Nanobody replacements against a histidine-containing phosphotransfer protein

The target is a eukaryotic histidine-containing phosphotransfer protein: MPAQYSDARSEEGSTGMPEFGDSIDLATFEQILEMDDDEDEREFSKSIVYDFFSQAETTFEKMDSNLESKDLDQLSALGHFLKGSSATLGLTKLKDSCEKIQHYGAHKDETGANVISDDNVCLKACGKLIKQAKEEFREAEKALRKFYHDE

The starting nanobody is: QVQLVESGGGLVQAGGSLRLSCAVSGRAARFANTGWFRQAPGKEREFVAGIELFDGTTYVADSAKGRFTISRDNAKNSVYLQMDSLKPEDTALYYCAANFLHTEYGINNPGGYDYWGQGTQVTVSS

Predicted structure:
Amino acid sequence: MPAQYSDARSEEGSTGMPEFGDSIDLATFEQILEMDDDEDEREFSKSIVYDFFSQAETTFEKMDSNLESKDLDQLSALGHFLKGSSATLGLTKLKDSCEKIQHYGAHKDETGANVISDDNVCLKACGKLIKQAKEEFREAEKALRKFYHDE
Amino acid sequence: QVQLVESGGGLVQAGGSLRLSCAVSGRAARFANTGWFRQAPGKEREFVAGIELFDGTTYVADSAKGRFTISRDNAKNSVYLQMDSLKPEDTALYYCAANFLHTEYGINNPGGYDYWGQGTQVTVSS
């Protein structure tokens, strides 16, 4: 047995693999990267990721509008929608925040297990989570743009 | 160039089985939604089955209910259409359709899919 494990810390970031921290699950995102024909161009994965940026921006605009109009049902639907795309790309923090938005929009607590009947409590929680989700999105977007060399 | 490729089609006798698979140019792919559609000669394309991959929810058209099963293998990121108890009426060109992001359209709506395969022929003889 080697004296200290052969490589306790990843060298993948220094060898060209991304260092996404905890904002993006690398194991999940690598599955998208495996669909690229050319690792130097990565045209397919880049197009999916940049389509996601556009989808997320539009969804956040709709969330802001529905928060202002106090439409919890639409907030729940938008949370569910963005959660699905975030999960596909491995954006775990964004996915989790969108799931909580989905739950509060459906008059549930963040776990989905308990009813919250007070609309104002649910709306306040959604507002906080939308701000958090936007920050998590920008963090992931910055990392992904750096990976594709567009920063 | 991304291209969906169906496989598993062929000629089979009535009562037989086939399993179709959907991949990106011979490799498994992580789709958000996958749908199977079919088109018989002189007929319109119709929904057969679909799966939402994040939560595993499946949908099967009435014409195929009880005979066809859509499934996924998470380890291989592959989607399959198992077709059992095949009938001559199932003869058609079968298309895989997918998108890699979640969509606003229903899973049975062809407008909700960004990528389509060229189709695989299924022919059921009596």

The site is mostly helical. Target residues Met35, Phe44, Ile48 and Phe52 offer a hydrophobic surface, near a stretch running from His80 to Thr88. The binder's CDR3 lays Phe100 and Leu101 on that surface and His102 against target Phe81 and Gly84, with CDR1 and CDR2 contributing at the sides. Numbering is sequential along each chain, with no antibody scheme. All structures and binding effects here are computed, not measured. Each mutant is made from the running best and compared with it.

The first mutant, A28T+T57R+H102S, is predicted to bind more tightly and becomes the running best. Like the histidine, binder Ser102 hydrogen-bonds through its backbone to target Gln55 and Ser85, but it adds bonds to the Phe81 backbone and to Ser85. A small hydroxyl seems to suit this spot, though the three replacements share the credit. In the binder's other loops, Thr28 only grazes the target, Arg57 makes no lasting contact, and Asp55 gains a hydrogen bond to target His80.

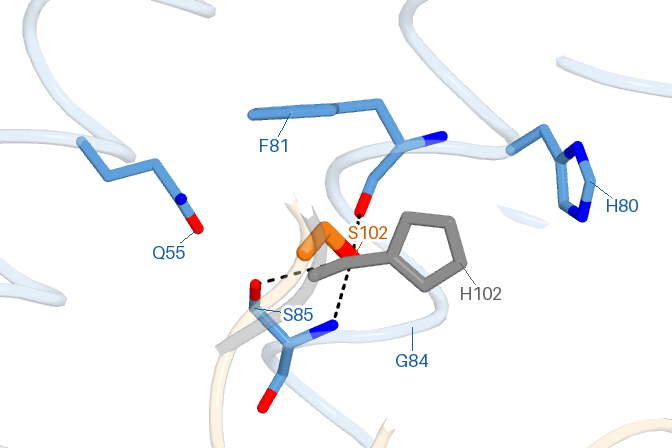
H102S is shown with the old side chain in gray, the new in orange, and target Gln55, His80, Phe81, Gly84 and Ser85 in blue. In every panel, a dashed line is a polar contact in that particular model; the text goes by what most predictions agree on, which may be fewer bonds.

E52D+D114A is expected to hurt badly. Binder position 52, in CDR2, loses its faint touch on target His80, and binder Asp55 loses its links to His80 and Lys83. Position 114, in CDR3, has no steady contact before or after, so the contacts do not explain why CDR2 lets go.

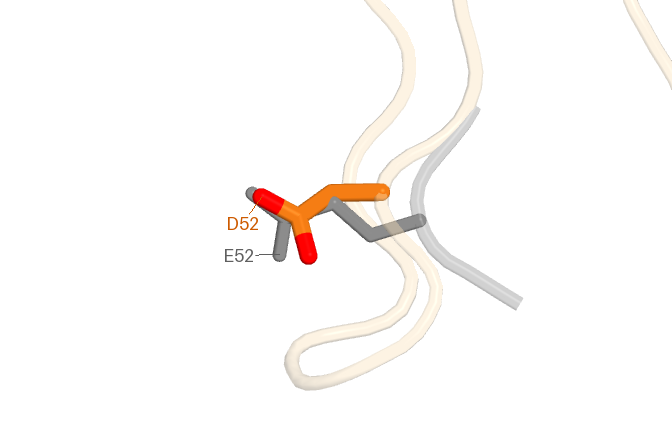
E52D is shown with the old binder laid onto the new pose and no target residue near enough to draw.

With E52D+T103V, the nanobody is predicted to bind more tightly, and both replacements are kept. This time binder Asp52 hydrogen-bonds to target His80, which glutamate only brushed. Val103 in CDR3, like the threonine, hardly reaches target Phe81. Aspartate at 52 can therefore be accommodated, which casts suspicion on D114A in the previous mutant.

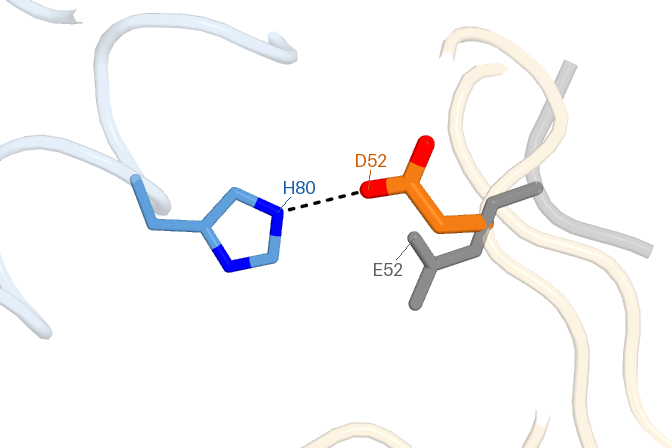
E52D is shown beside target His80.

D52Y+L101V is predicted to bind far more weakly, and no reliable pose emerges. The binder gives up the carboxylate that bonded to target His80 and shortens the leucine that lay against Ile48, Asp51, Phe52, Gln55 and Ser85. Valine may not reach far enough, but either change could be responsible.

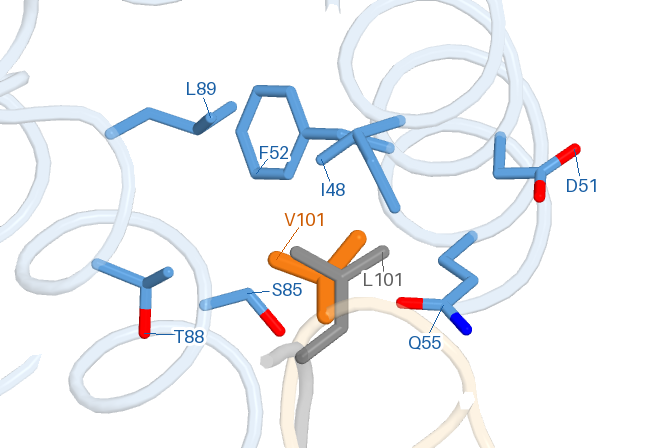
L101V is shown among target Ile48, Asp51, Phe52, Gln55, Ser85, Thr88 and Leu89.

D52P+E104D is also expected to hurt severely, leaving the pose uncertain. Proline cannot replace the side-chain bond to target His80 and may distort CDR2. In CDR3, aspartate has less reach than Glu104, which rested on target Phe81.

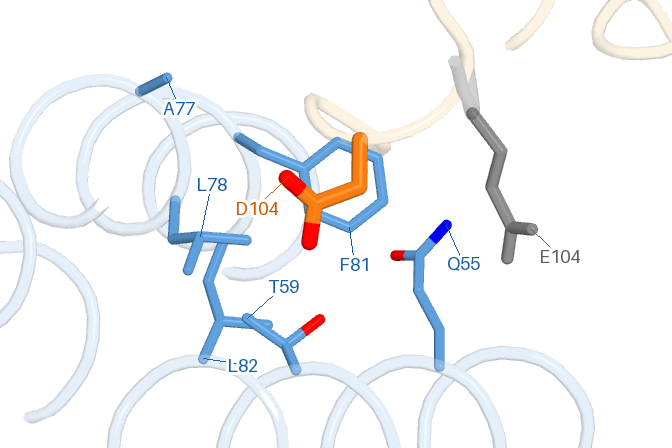
E104D, laid onto the earlier pose, is shown near target Gln55, Thr59, Ala77, Leu78, Phe81 and Leu82.

Y59E+S102R is predicted to bind much more weakly. Binder Arg102 keeps the backbone bonds and reaches the target His80 backbone, but loses serine's extra bonds to Phe81 and Ser85. In CDR2, Glu59 drops the tyrosine's light touch on His80, while Asp52 parts from His80 and Asp55 from Lys83. The long arginine may be crowding this region.

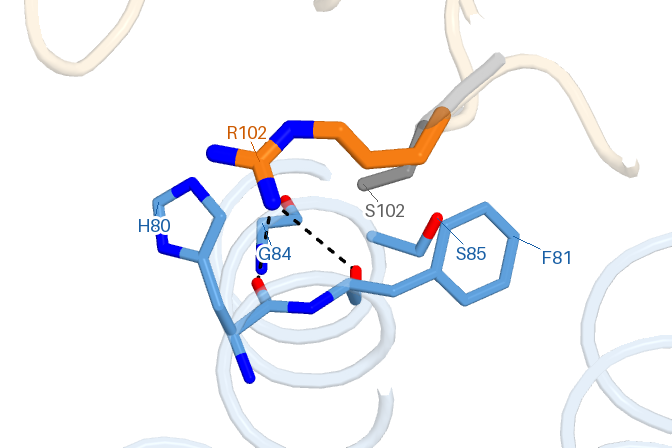
S102R is shown against target His80, Phe81, Gly84 and Ser85.

For R30M+S102D, the prediction is far weaker binding, with no dependable pose. Arg30 in CDR1 was only skimming target Gln31 and Thr88. Aspartate at binder position 102 normally cannot donate a hydrogen bond as serine does, and would set a charge close to the target backbone, a plausible cost.

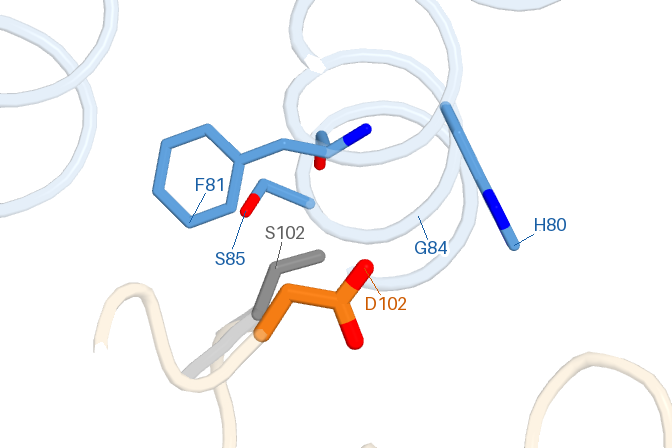
S102D is shown against target His80, Phe81, Gly84 and Ser85.

F54Y+Y115D is expected to hurt greatly, and the pose shifts. In CDR2, Phe54 lay on target Gly84, Ala87 and Thr88; the tyrosine instead lies on Lys83, Ala87 and Lys95, hydrogen-bonding to the last. Asp115 in CDR3 loses a marginal contact with target Phe44, and binder Phe100 loses both Phe44 and its backbone bond to Thr88. The new contacts apparently do not repay the disturbance at the center.

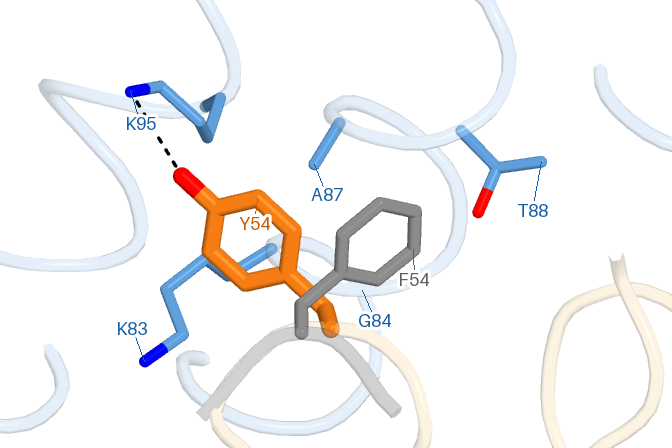
F54Y is shown with target Lys83, Gly84, Ala87, Thr88 and Lys95.

R27Y+S102E+Y115G is predicted to bind far more weakly and yields no trustworthy pose. It removes a CDR1 salt bridge to target Glu34, swaps the binder's Ser102 hydroxyl for a longer, charged group, and strips the ring that grazed target Phe44. These costs cannot be separated.

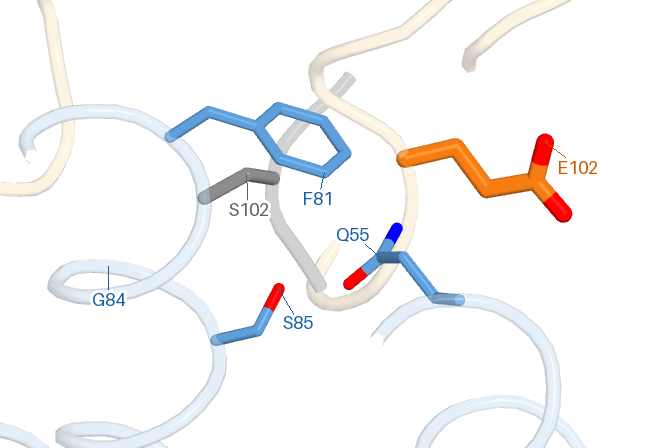
S102E, laid onto the earlier pose, is shown with target Gln55, Phe81, Gly84 and Ser85.

Much weaker binding is also predicted for D55T+Y115N. Binder Asp55 had a hydrogen bond to target His80 and a salt bridge to Lys83, and neutral threonine keeps neither. Asn115 loses only the tyrosine's slight contact with target Phe44, so the missing carboxylate is the more obvious suspect.

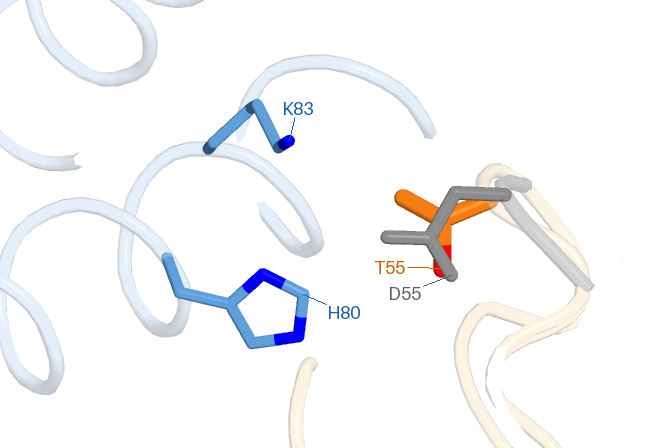
D55T is shown beside target His80 and Lys83.

S102E+Y105G is predicted to bind more weakly. Binder Glu102 retains the backbone bonds and rests on target Phe81, Gly84 and Ser85, but lacks serine's additional hydrogen bonds. Binder Asp52 also loses His80. Gly105, in CDR3, gives up just a glancing contact with target Lys62.

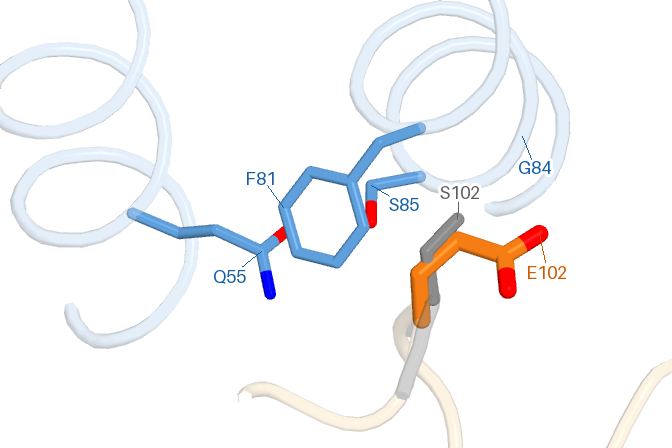
S102E is shown with target Gln55, Phe81, Gly84 and Ser85.

R27P+F100L+S102K is expected to hurt heavily, and the binder cannot be placed with confidence. Proline removes the salt bridge to target Glu34, and leucine replaces the aromatic ring that covered Met35 and Phe44. Lysine puts a long, charged chain where the binder's serine fitted. Any of these could contribute.

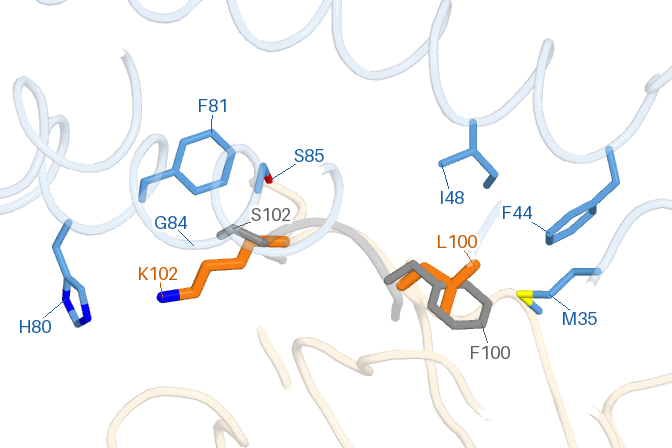
S102K and F100L are shown with target Met35, Phe44, Ile48, His80, Phe81, Gly84 and Ser85.

T28W+S102N is predicted to bind much more weakly. In CDR1, Trp28 trades a faint touch on target Met35 for packing and a hydrogen bond with Gln31. Binder Asn102 still bonds to the target Phe81 backbone but loses serine's extra bonds to Ser85, and the bond from binder Asp52 to His80 disappears. Added bulk at either position may unsettle the fit.

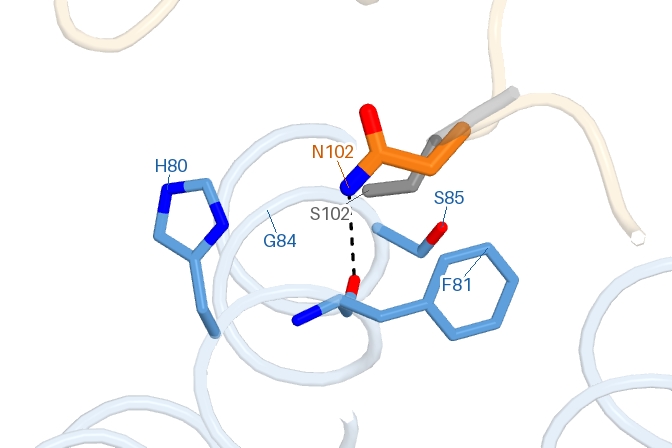
S102N is shown against target His80, Phe81, Gly84 and Ser85.

T34M+Y105G is expected to help, and becomes the running best. Binder position 34, in CDR1, has no steady target contact as either residue. Gly105 again loses the touch on target Lys62, and binder Glu104 comes off Phe81. The contacts do not explain the gain, but it suggests that S102E was the burden in S102E+Y105G.

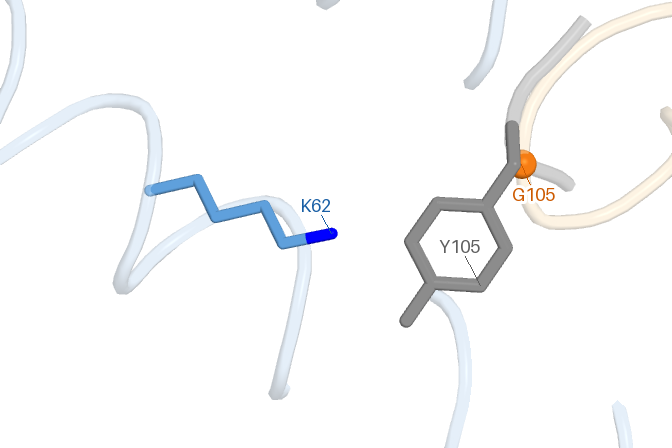
Y105G is shown beside target Lys62.

R30T+S102I is predicted to bind more weakly. Binder Thr30 skims target Gln31 and Thr88 much as arginine did. Ile102 keeps the backbone bonds and sits on target Phe81 and Gly84, but has no hydroxyl, and binder Asp55 loses its salt bridge to Lys83. Extra packing by binder Leu101 and Glu104 does not seem to make up for these polar contacts.

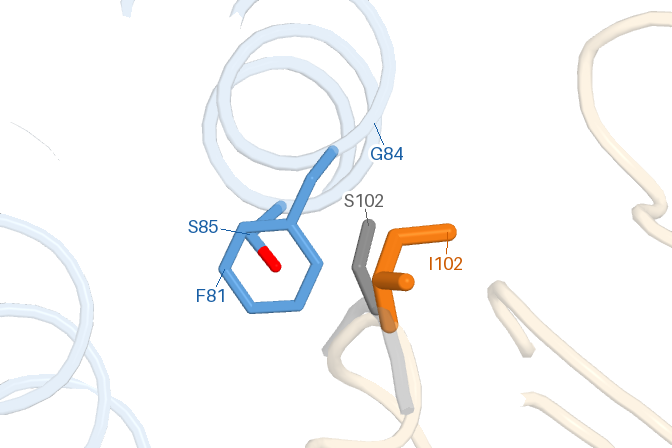
S102I is shown against target Phe81, Gly84 and Ser85.

A32V+L101F is expected to hurt considerably. In CDR1, Val32 presses on target Gly84, which alanine only brushed. Binder Phe101 gains target Thr88 and Leu89 but leaves Asp51. Hydrogen bonds from binder Ser102 to Ser85 and from Glu104 to Gln55 vanish, as does the salt bridge to Lys83, suggesting that the larger side chains displace their neighbors.

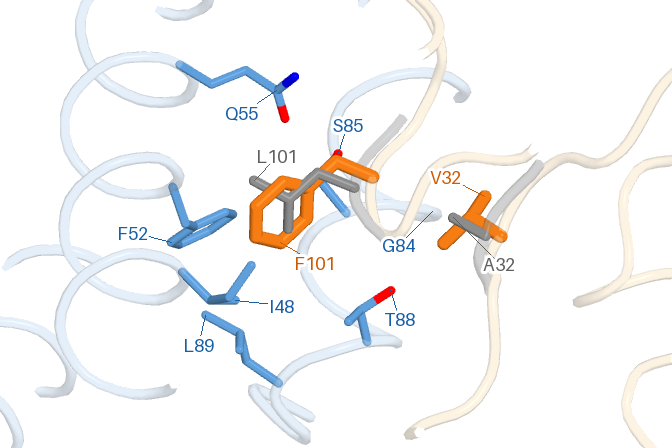
L101F and A32V are shown with target Ile48, Phe52, Gln55, Gly84, Ser85, Thr88 and Leu89.

The best design overall carries A28T+T34M+E52D+T57R+H102S+T103V+Y105G and is predicted to bind far more tightly than the start, with a confidently modelled interface: QVQLVESGGGLVQAGGSLRLSCAVSGRTARFANMGWFRQAPGKEREFVAGIDLFDGRTYVADSAKGRFTISRDNAKNSVYLQMDSLKPEDTALYYCAANFLSVEGGINNPGGYDYWGQGTQVTVSS

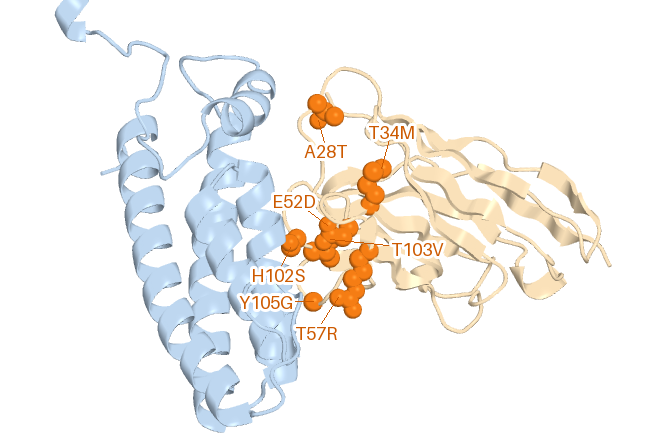
The final complex is shown with the target in pale blue, the binder in pale orange, and side chains that differ from the start as orange spheres.

The predictions favor a hydrophobic CDR3 center, with binder Phe100 on target Met35, Phe44 and Ile48, and Leu101 on Ile48 and Phe52. Beside them, they favor a small hydroxyl at binder position 102, bonding to target Phe81 and Ser85, and Glu104 reaching Gln55. In CDR2 they favor Phe54 over target Gly84, Ala87 and Thr88, with Asp52 and Asp55 engaging His80 and Asp55 also pairing with Lys83. In CDR1, small Thr28 and Ala29 rest on target Met35, Gln31 and Ile32.

Since replacements always came in groups, the cautions are inferences. The predictions argue against larger or charged residues at binder position 102, resizing Leu101, and losing the CDR2 carboxylates. They also urge care with Tyr115 and Asp114: every mutant altering either is predicted to bind far more weakly, although Tyr115 makes little contact and Asp114 ends up near the like charge of target Asp51.